# Side-chain substitutions in a minibinder against a DinB-like protein

The binder covered a mostly helical surface of a DinB-like domain-containing protein from the Bacteroidota/Chlorobiota group. Helices from near both ends of the target chain formed this surface, mixing hydrophobic and charged side chains. The binder, an 82-residue miniprotein, met it chiefly through helix 5.

Target sequence: MDQFGYLVDEITALRTVVDGLPDEILGGRPEPDALTMKELYGAIATLDAEVRRTRVDRIVDEEEPDLAPVDVDAEVYDAGWNDRAIDDILQEVKGARRALTERLETLPLDAWHRAATLEDETLTLFGLVHRMTKNDFQRLRDLGYRLHGAHLSEDDEPLPT

Starting binder: GEVINALIKLGRVLEDKGYDVEEAKRVLKKYFNDDDAEEIIEILQDPDKENKIEKLRELMNSRTNKKQKVVLFLILIDVKYN

Predicted structure:
């Protein structure tokens, strides 16, 4: 459970690496089909604020709902994220995760055993949150690789003697 | 380039569970001096997951070099989520 709430700390830890990068880098596409860095952050925020929040609310309020699959990357691609300041995007990412975490923390234990169907698989809320955590790992790793590849202009000195 | 390839290789070593210490050391030395690379390896060998996370976070926060911060971040999320 602690793992889910720690995303805010991970995003905060990367902020100093993100600050100072020019918009051409933050909004640049490495390939025509790839998300920009701003869109990668936008996808995380959209997942938490819209997709994941809706799924949590439905599994709590409905009996075995059939959850629609969502292609969040397609949703955020060229959807206006590149026109926003990176600091505003980062605040939205953190706020969305805090709100989702608070929602989950208020749920009684029996809510966690409620089931839903996603892509023909039956999952409890436990199972759903486990999938969210695995997806978070993949997205954080991809973000880390993208940030490393941005060729941060303040290269480290050669190894100290 | 070569830095990105080394980072991808470090990620694969961490994902395979159980560290080949010499391989991890080789990759870490692309980013850290010998003393710092050894410190990171010692942290990763700690059996207490929460202690590893805390020490990696402290080490990441103490760095001013942005490439080193990103490498430590990637190590941290691997420890946390695997």
């Amino acid at each position: 459970m602690d793992q889910f709430g720690y995303l805010v700390d991970e995003i905060t830890a990367l902020r100093t690496v993100v600050d100072g990068l020019p918009d051409e880098i933050l909004g640049g596409r490495p390939e025509p089909d790839a998300l920009t860095m701003k869109e990668l952050y936008g996808a995380i925020a959209t997942l938490d604020a819209e997709v994941r929040r809706t799924r949590v609310d439905r599994i709590v309020d409905e009996e075995e709902p059939d959850l629609a699959p969502v292609d969040v990357d397609a949703e955020v691609y060229d959807a206006g994220w590149n026109d926003r300041a990176i600091d505003d995007i980062l605040q939205e990412v953190k706020g969305a995760r805090r709100a989702l975490t608070e929602r989950l923390e208020t749920l009684p234990l029996d809510a966690w055993h409620r089931a839903a169907t996603l892509e023909d698989e039956t999952l409890t809320l436990f199972g759903l949150v486990h999938r969210m955590t695995k997806n978070d790992f993949q997205r954080l790793r991809d973000l880390g690789y993208r940030l490393h590849g941005a060729h941060l202009s303040e290269d480290d000195e050669p190894l100290p003697t | 380039g070569e830095v990105i390839n080394a980072l991808i290789k470090l990620g694969r070593v961490l994902e395979d569970k159980g560290y080949d210490v010499e391989e991890a050391k080789r990759v870490l030395k692309k980013y850290f001096n010998d003393d710092d690379a050894e410190e990171i390896i010692e942290i990763l060998q700690d059996p207490d997951k929460e202690n590893k996370i805390e020490k990696l976070r402290e080490l990441m926060n103490s760095r001013t070099n942005k490439k080193q911060k990103v490498v430590l971040f990637l190590i941290l999320i691997d420890v946390k989520y695997n």

All structures and outcomes here were computed, and none was measured. Each step altered the reference, meaning the best design so far, and was compared with it. Substitutions always refer to the binder.

## Step 1: K80R

Lys80, in binder helix 5, lay against target Tyr6 and formed a salt bridge with Glu10. K80R was predicted to benefit binding and became the reference.

Arg80 kept both contacts and added a backbone hydrogen bond with target Gln3, while binder Lys66 gained one to the backbone of target Asp19. Arginine probably helped by preserving the charge while offering more hydrogen-bond donors.

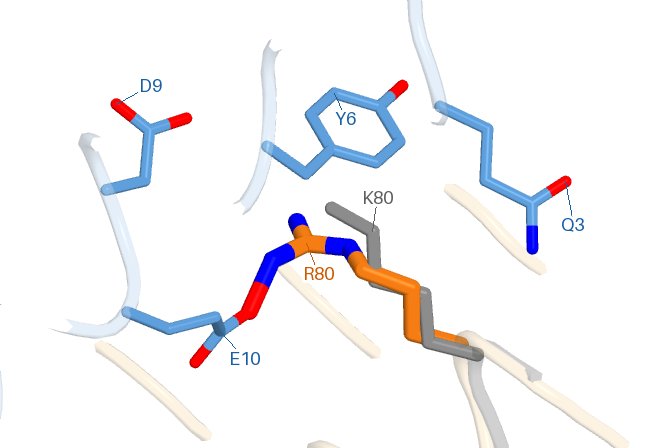
K80R near target Gln3, Tyr6, Asp9 and Glu10, with the old side chain gray, the new one orange and target residues blue. These views use one predicted model apiece and draw its polar contacts as dashes; the text goes by what most predictions agree on, which may be fewer bonds.

## Step 2: I4F/R80F

Ile4, in binder helix 1, touched target Tyr145, and Arg80 engaged target Gln3, Tyr6 and Glu10. With I4F/R80F swapped in, the modelled binder ended up weaker, and the pair was dropped.

Phe4 still met Tyr145, and Phe80 rested against Gln3 and Tyr6. Losing the Glu10 salt bridge was a plausible cause, although the substitutions were not separated.

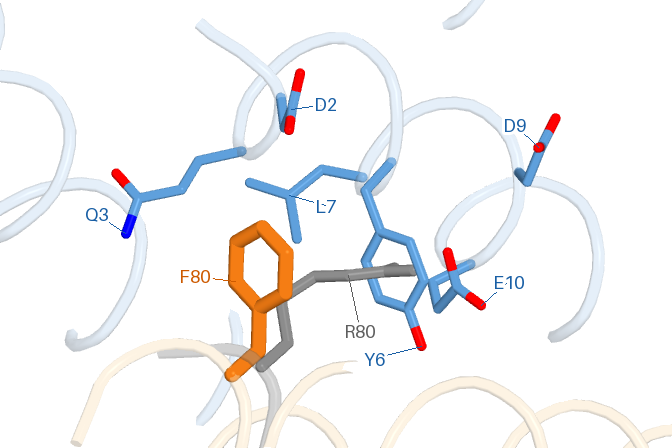
R80F beside target Gln3, Tyr6, Asp9 and Glu10.

## Step 3: F73M

Phe73, midway along binder helix 5, sat among target Glu10, Leu14, Leu140 and Gly144. The prediction flagged F73M for a possible large loss of affinity, and Phe73 stayed.

The variant could not be placed reliably on the target. Flexible methionine presumably could not replace a broad, rigid ring spanning both target segments.

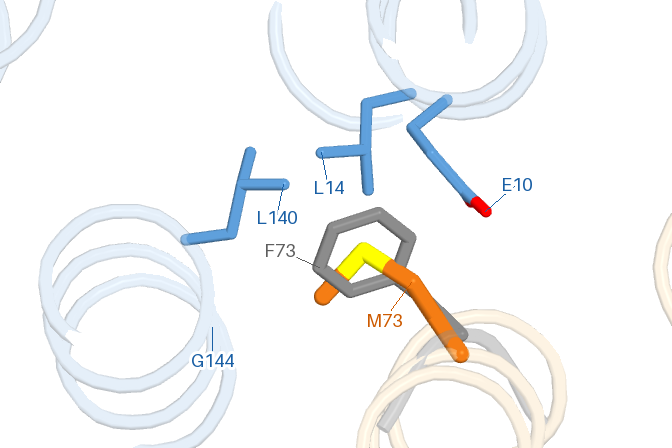
F73M with target Glu10, Leu14, Leu140 and Gly144.

## Step 4: I4L/N5D

In binder helix 1, Ile4 contacted target Tyr145, while Asn5 had no lasting partner. In silico, the affinity of I4L/N5D improved over the reference, and both substitutions were carried forward.

Leu4 reached target His148 as well as Tyr145, and Asp5 hydrogen-bonded to Tyr145. The gain could have come from leucine's different branching, the carboxylate acceptor, or both.

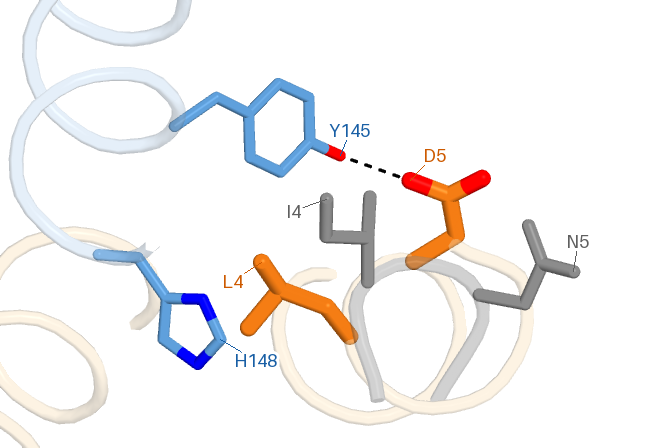
I4L/N5D beside target Tyr145 and His148.

## Step 5: Y81R

Tyr81, at the end of binder helix 5, covered target Thr133, Phe137 and Leu140. Set against the reference, Y81R was a weaker predicted binder and was discarded.

Arg81 retained only Phe137 and brought its positive charge close to target Arg141. Binder Ile77 and Asn82 also lost contacts. Repulsion, uncompensated by the remaining packing, was the likely cost.

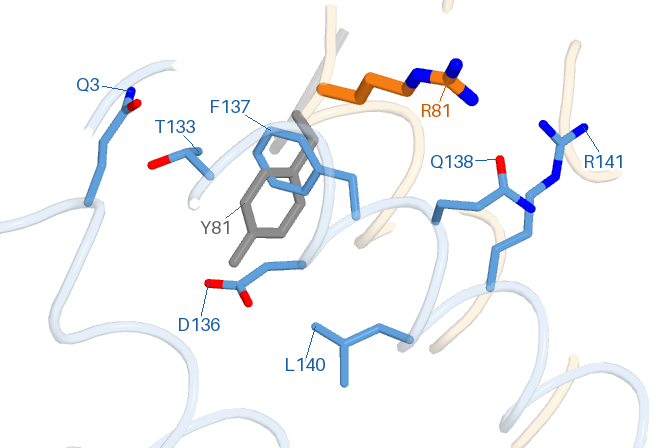
Y81R near target Thr133, Phe137, Leu140 and Arg141.

## Step 6: K67Y/D78H

In binder helix 5, Lys67 touched target His148 and Leu152 and paired with Asp156, while Asp78 grazed target Phe137. K67Y/D78H was predicted to be detrimental to binding and was not kept.

Tyr67 hydrogen-bonded to His148 and the Asp156 backbone, and His78 met Phe137 and target Arg141. However, the salt bridge disappeared, as did hydrogen bonds from binder Asp5 and Tyr31 to target Tyr145 and His148, respectively. These losses may have outweighed the additions.

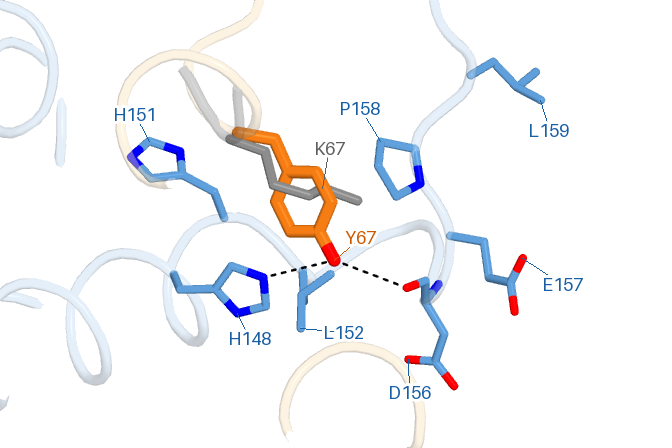
K67Y among target His148, Leu152, Asp156 and Pro158.

## Step 7: R57K/Y81F

Arg57, in binder helix 4, formed a salt bridge with target Glu10, and Tyr81 lay over target Thr133, Phe137 and Leu140. Introducing R57K/Y81F left the binder weaker in the model, so the reference stood.

Lys57 paired with target Asp9 instead, and Phe81 traded Leu140 for target Tyr6. Binder Ile77 and Asn82 lost touch with Phe137. Either conservative change might have unsettled the packing.

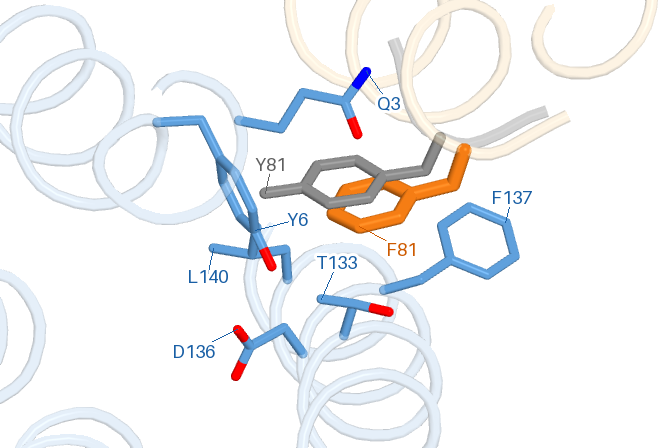
Y81F with target Tyr6, Thr133, Phe137 and Leu140.

## Step 8: R80T

Binder Arg80 lay along target Tyr6 and Glu10, forming a salt bridge with the latter. R80T drew a computed flag for possible affinity loss and was set aside.

Thr80 still touched Tyr6 but offered Glu10 only a neutral hydrogen bond. Binder Glu50 also came near the like-charged target Asp2. Together with the earlier variants, this suggested that position 80 benefited from a long, positive side chain.

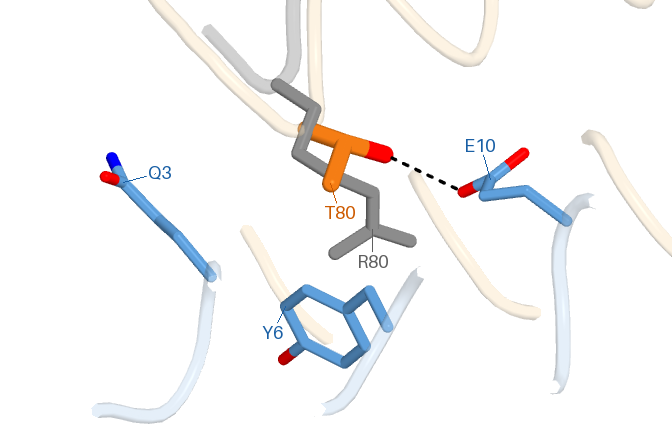
R80T beside target Gln3, Tyr6 and Glu10.

## Step 9: L4F/K30Y

Binder Leu4 contacted target Tyr145 and His148, whereas Lys30, in helix 2, made no consistent contact. The computed affinity of L4F/K30Y was on par with the reference, which was retained.

Phe4 met only Tyr145, and Tyr30 brushed target Leu159 and Pro160. Neither ring appeared to add much packing. This tolerance of Phe4 pointed toward R80F as the likelier cause in step 2.

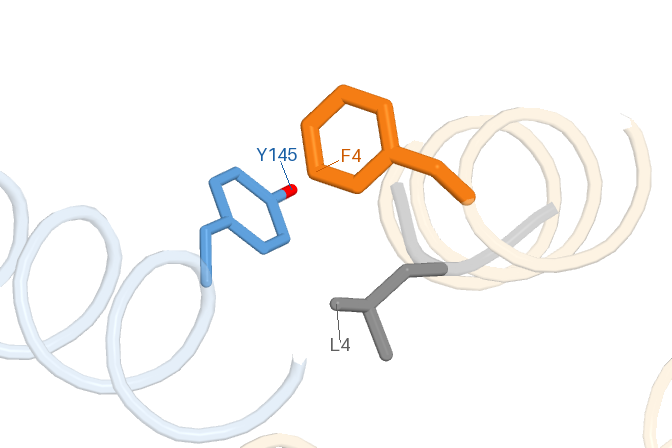
L4F beside target Tyr145, with the old binder superimposed on the new pose.

## Step 10: N82Q

Asn82, the binder's last residue, rested on target Phe137 just beyond helix 5. N82Q was expected to bind more weakly than the reference and was rejected.

Gln82 made no persistent target contact. The longer amide may have fitted this chain end less well.

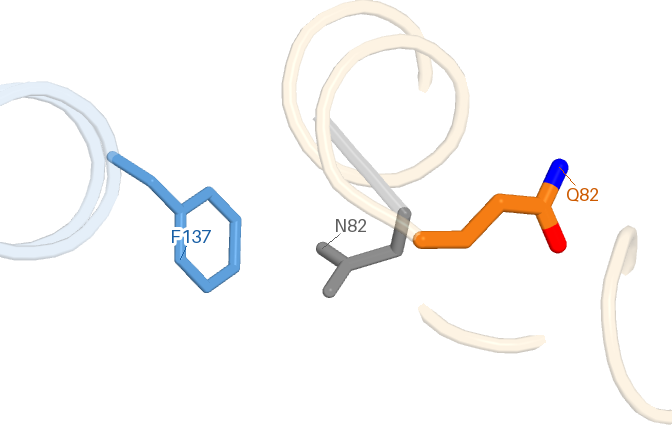
N82Q near target Phe137.

## Step 11: L74A

Leu74, in binder helix 5, fitted against target Arg141, Gly144 and Tyr145. L74A was predicted to be severely detrimental to binding, and leucine remained.

No dependable binding arrangement emerged. Glycine leaves room for a partner's side chain, and alanine was probably too small to fill the space over Gly144.

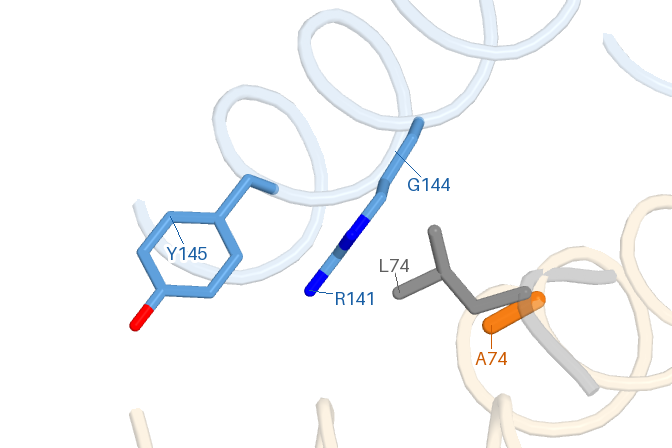
L74A with target Arg141, Gly144 and Tyr145.

## Step 12: K69E

Lys69, in binder helix 5, leaned on target Val17. With K69E in place, the binder ended up weaker by prediction, and the substitution was dropped.

Glu69 kept that contact and added a hydrogen bond to target Thr16, so the contacts did not explain the decline.

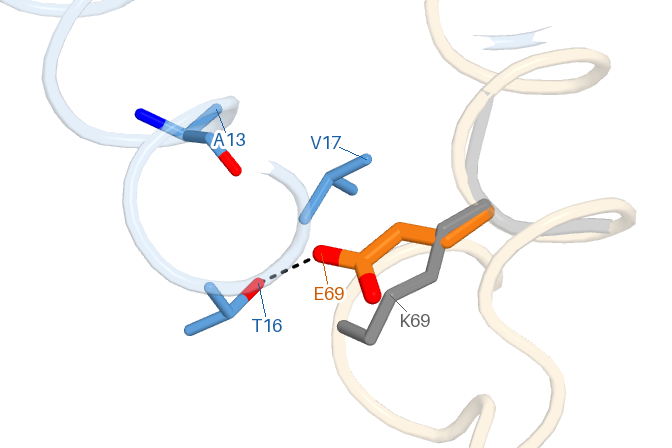
K69E near target Ala13, Thr16 and Val17.

## Step 13: N82L

The binder's terminal Asn82 again began against target Phe137. The calculation marked N82L as a possible loss of affinity, and asparagine stayed.

Leu82 preserved the contact, while target Arg141 gained a salt bridge with binder Asp78 and lost its packing with binder Leu74. Since glutamine had also fared worse, touching Phe137 was apparently not enough to replace asparagine.

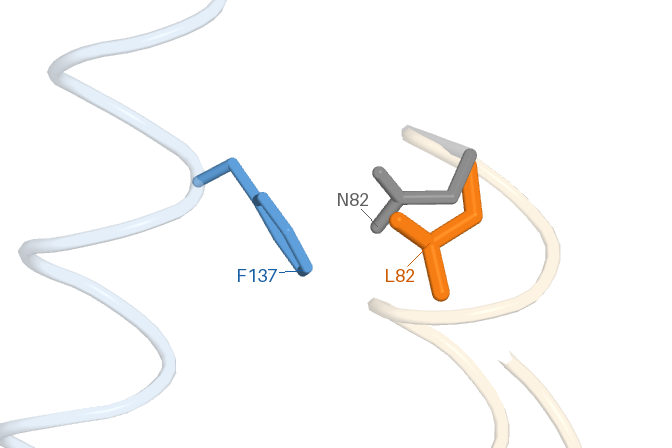
N82L beside target Phe137.

## Step 14: K69L/V70N

In binder helix 5, Lys69 touched target Val17, and Val70 nestled among target Val17, Gly144, Leu147 and His148. In silico, the affinity of K69L/V70N declined sharply relative to the reference, and neither substitution was kept.

Leu69 only skimmed target Thr16 and Val17. Asn70 hydrogen-bonded to the Gly144 backbone but lost Leu147, and binder Met60 left target Ala13. Placing a polar amide in a largely hydrophobic site was probably costly, though K69L may have contributed.

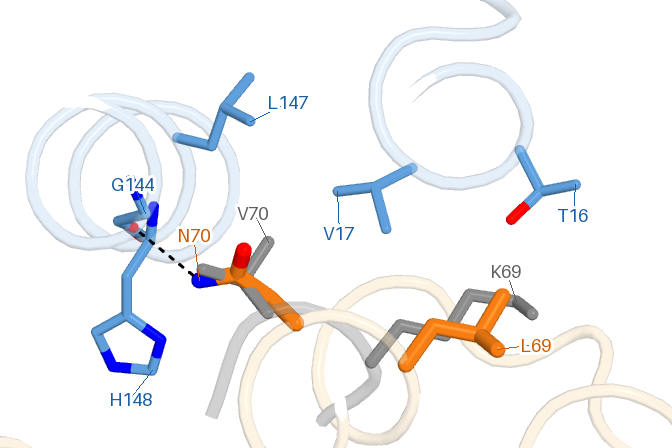
K69L/V70N among target Thr16, Val17, Gly144, Leu147 and His148.

## Step 15: L76T

Leu76, in binder helix 5, had marginal contact with target Glu10. Set against the reference, L76T was a stronger predicted binder and replaced it.

Thr76 remained just as peripheral, but binder Arg80 gained a salt bridge with target Asp9. Binder Arg57 reached target Ala13, and binder Tyr81 reached target Tyr6. The smaller side chain may have let its neighbours settle closer.

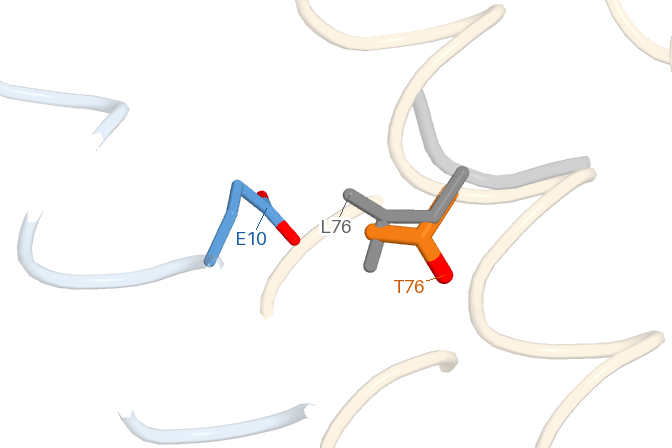
L76T near target Glu10.

## Step 16: Y81E

Binder Tyr81 now spanned target Tyr6, Thr133, Asp136, Phe137 and Leu140. Y81E was predicted to be roughly neutral for binding, and the reference was unchanged.

Glu81 kept only Phe137 of these but formed a salt bridge with target Arg141, while binder Arg80 lost its bridge to target Asp9. The new charge pair apparently offset the losses, consistent with arginine's poorer showing here.

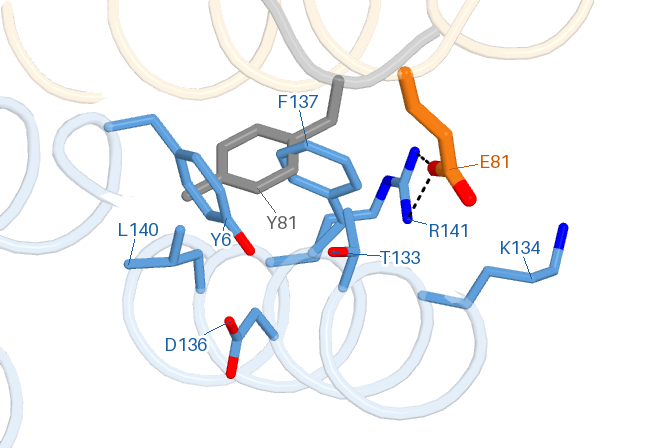
Y81E with target Tyr6, Thr133, Phe137, Leu140 and Arg141.

## The resulting design

The best design came from step 15 and carried I4L/N5D/L76T/K80R. It was predicted to bind far better than the starting design, with a confidently modelled interface, although the Asp5 hydrogen bond was not among its final contacts.

Final binder: GEVLDALIKLGRVLEDKGYDVEEAKRVLKKYFNDDDAEEIIEILQDPDKENKIEKLRELMNSRTNKKQKVVLFLITIDVRYN

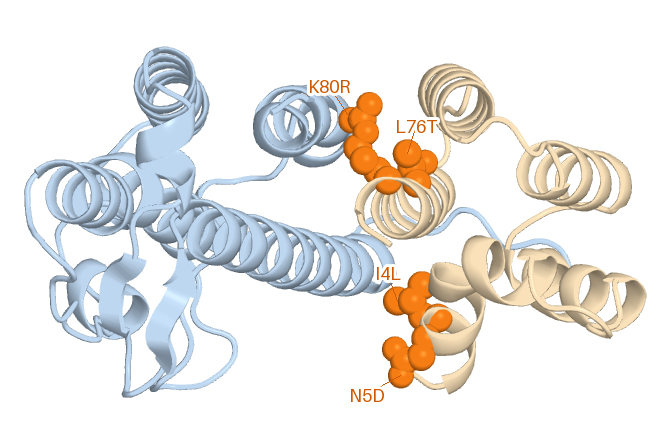
The whole final complex, with the target pale blue, the binder pale orange and side chains that differ from the start as orange spheres.

## What this target wanted

The predictions favored a hydrophobic face on binder helix 5. Its core was aromatic Phe73 against target Leu14 and Leu140, with bulky Leu74 over target Gly144 and, on less direct evidence, nonpolar Val70 beside them. Binder Ile77 extended this face but was never varied.

At the edges, they favored binder Arg80 facing target Asp9 and Glu10, a small threonine at 76, and the Leu4/Asp5 pair near target Tyr145. Position 81 accepted either tyrosine's broad packing or a glutamate paired with target Arg141. Binder Lys69 and Asn82 were best left alone.

The predictions argued against shrinking the core or making it polar, removing the charge at binder position 80, and placing a positive charge at 81. An added hydrogen bond did not by itself signal a better design.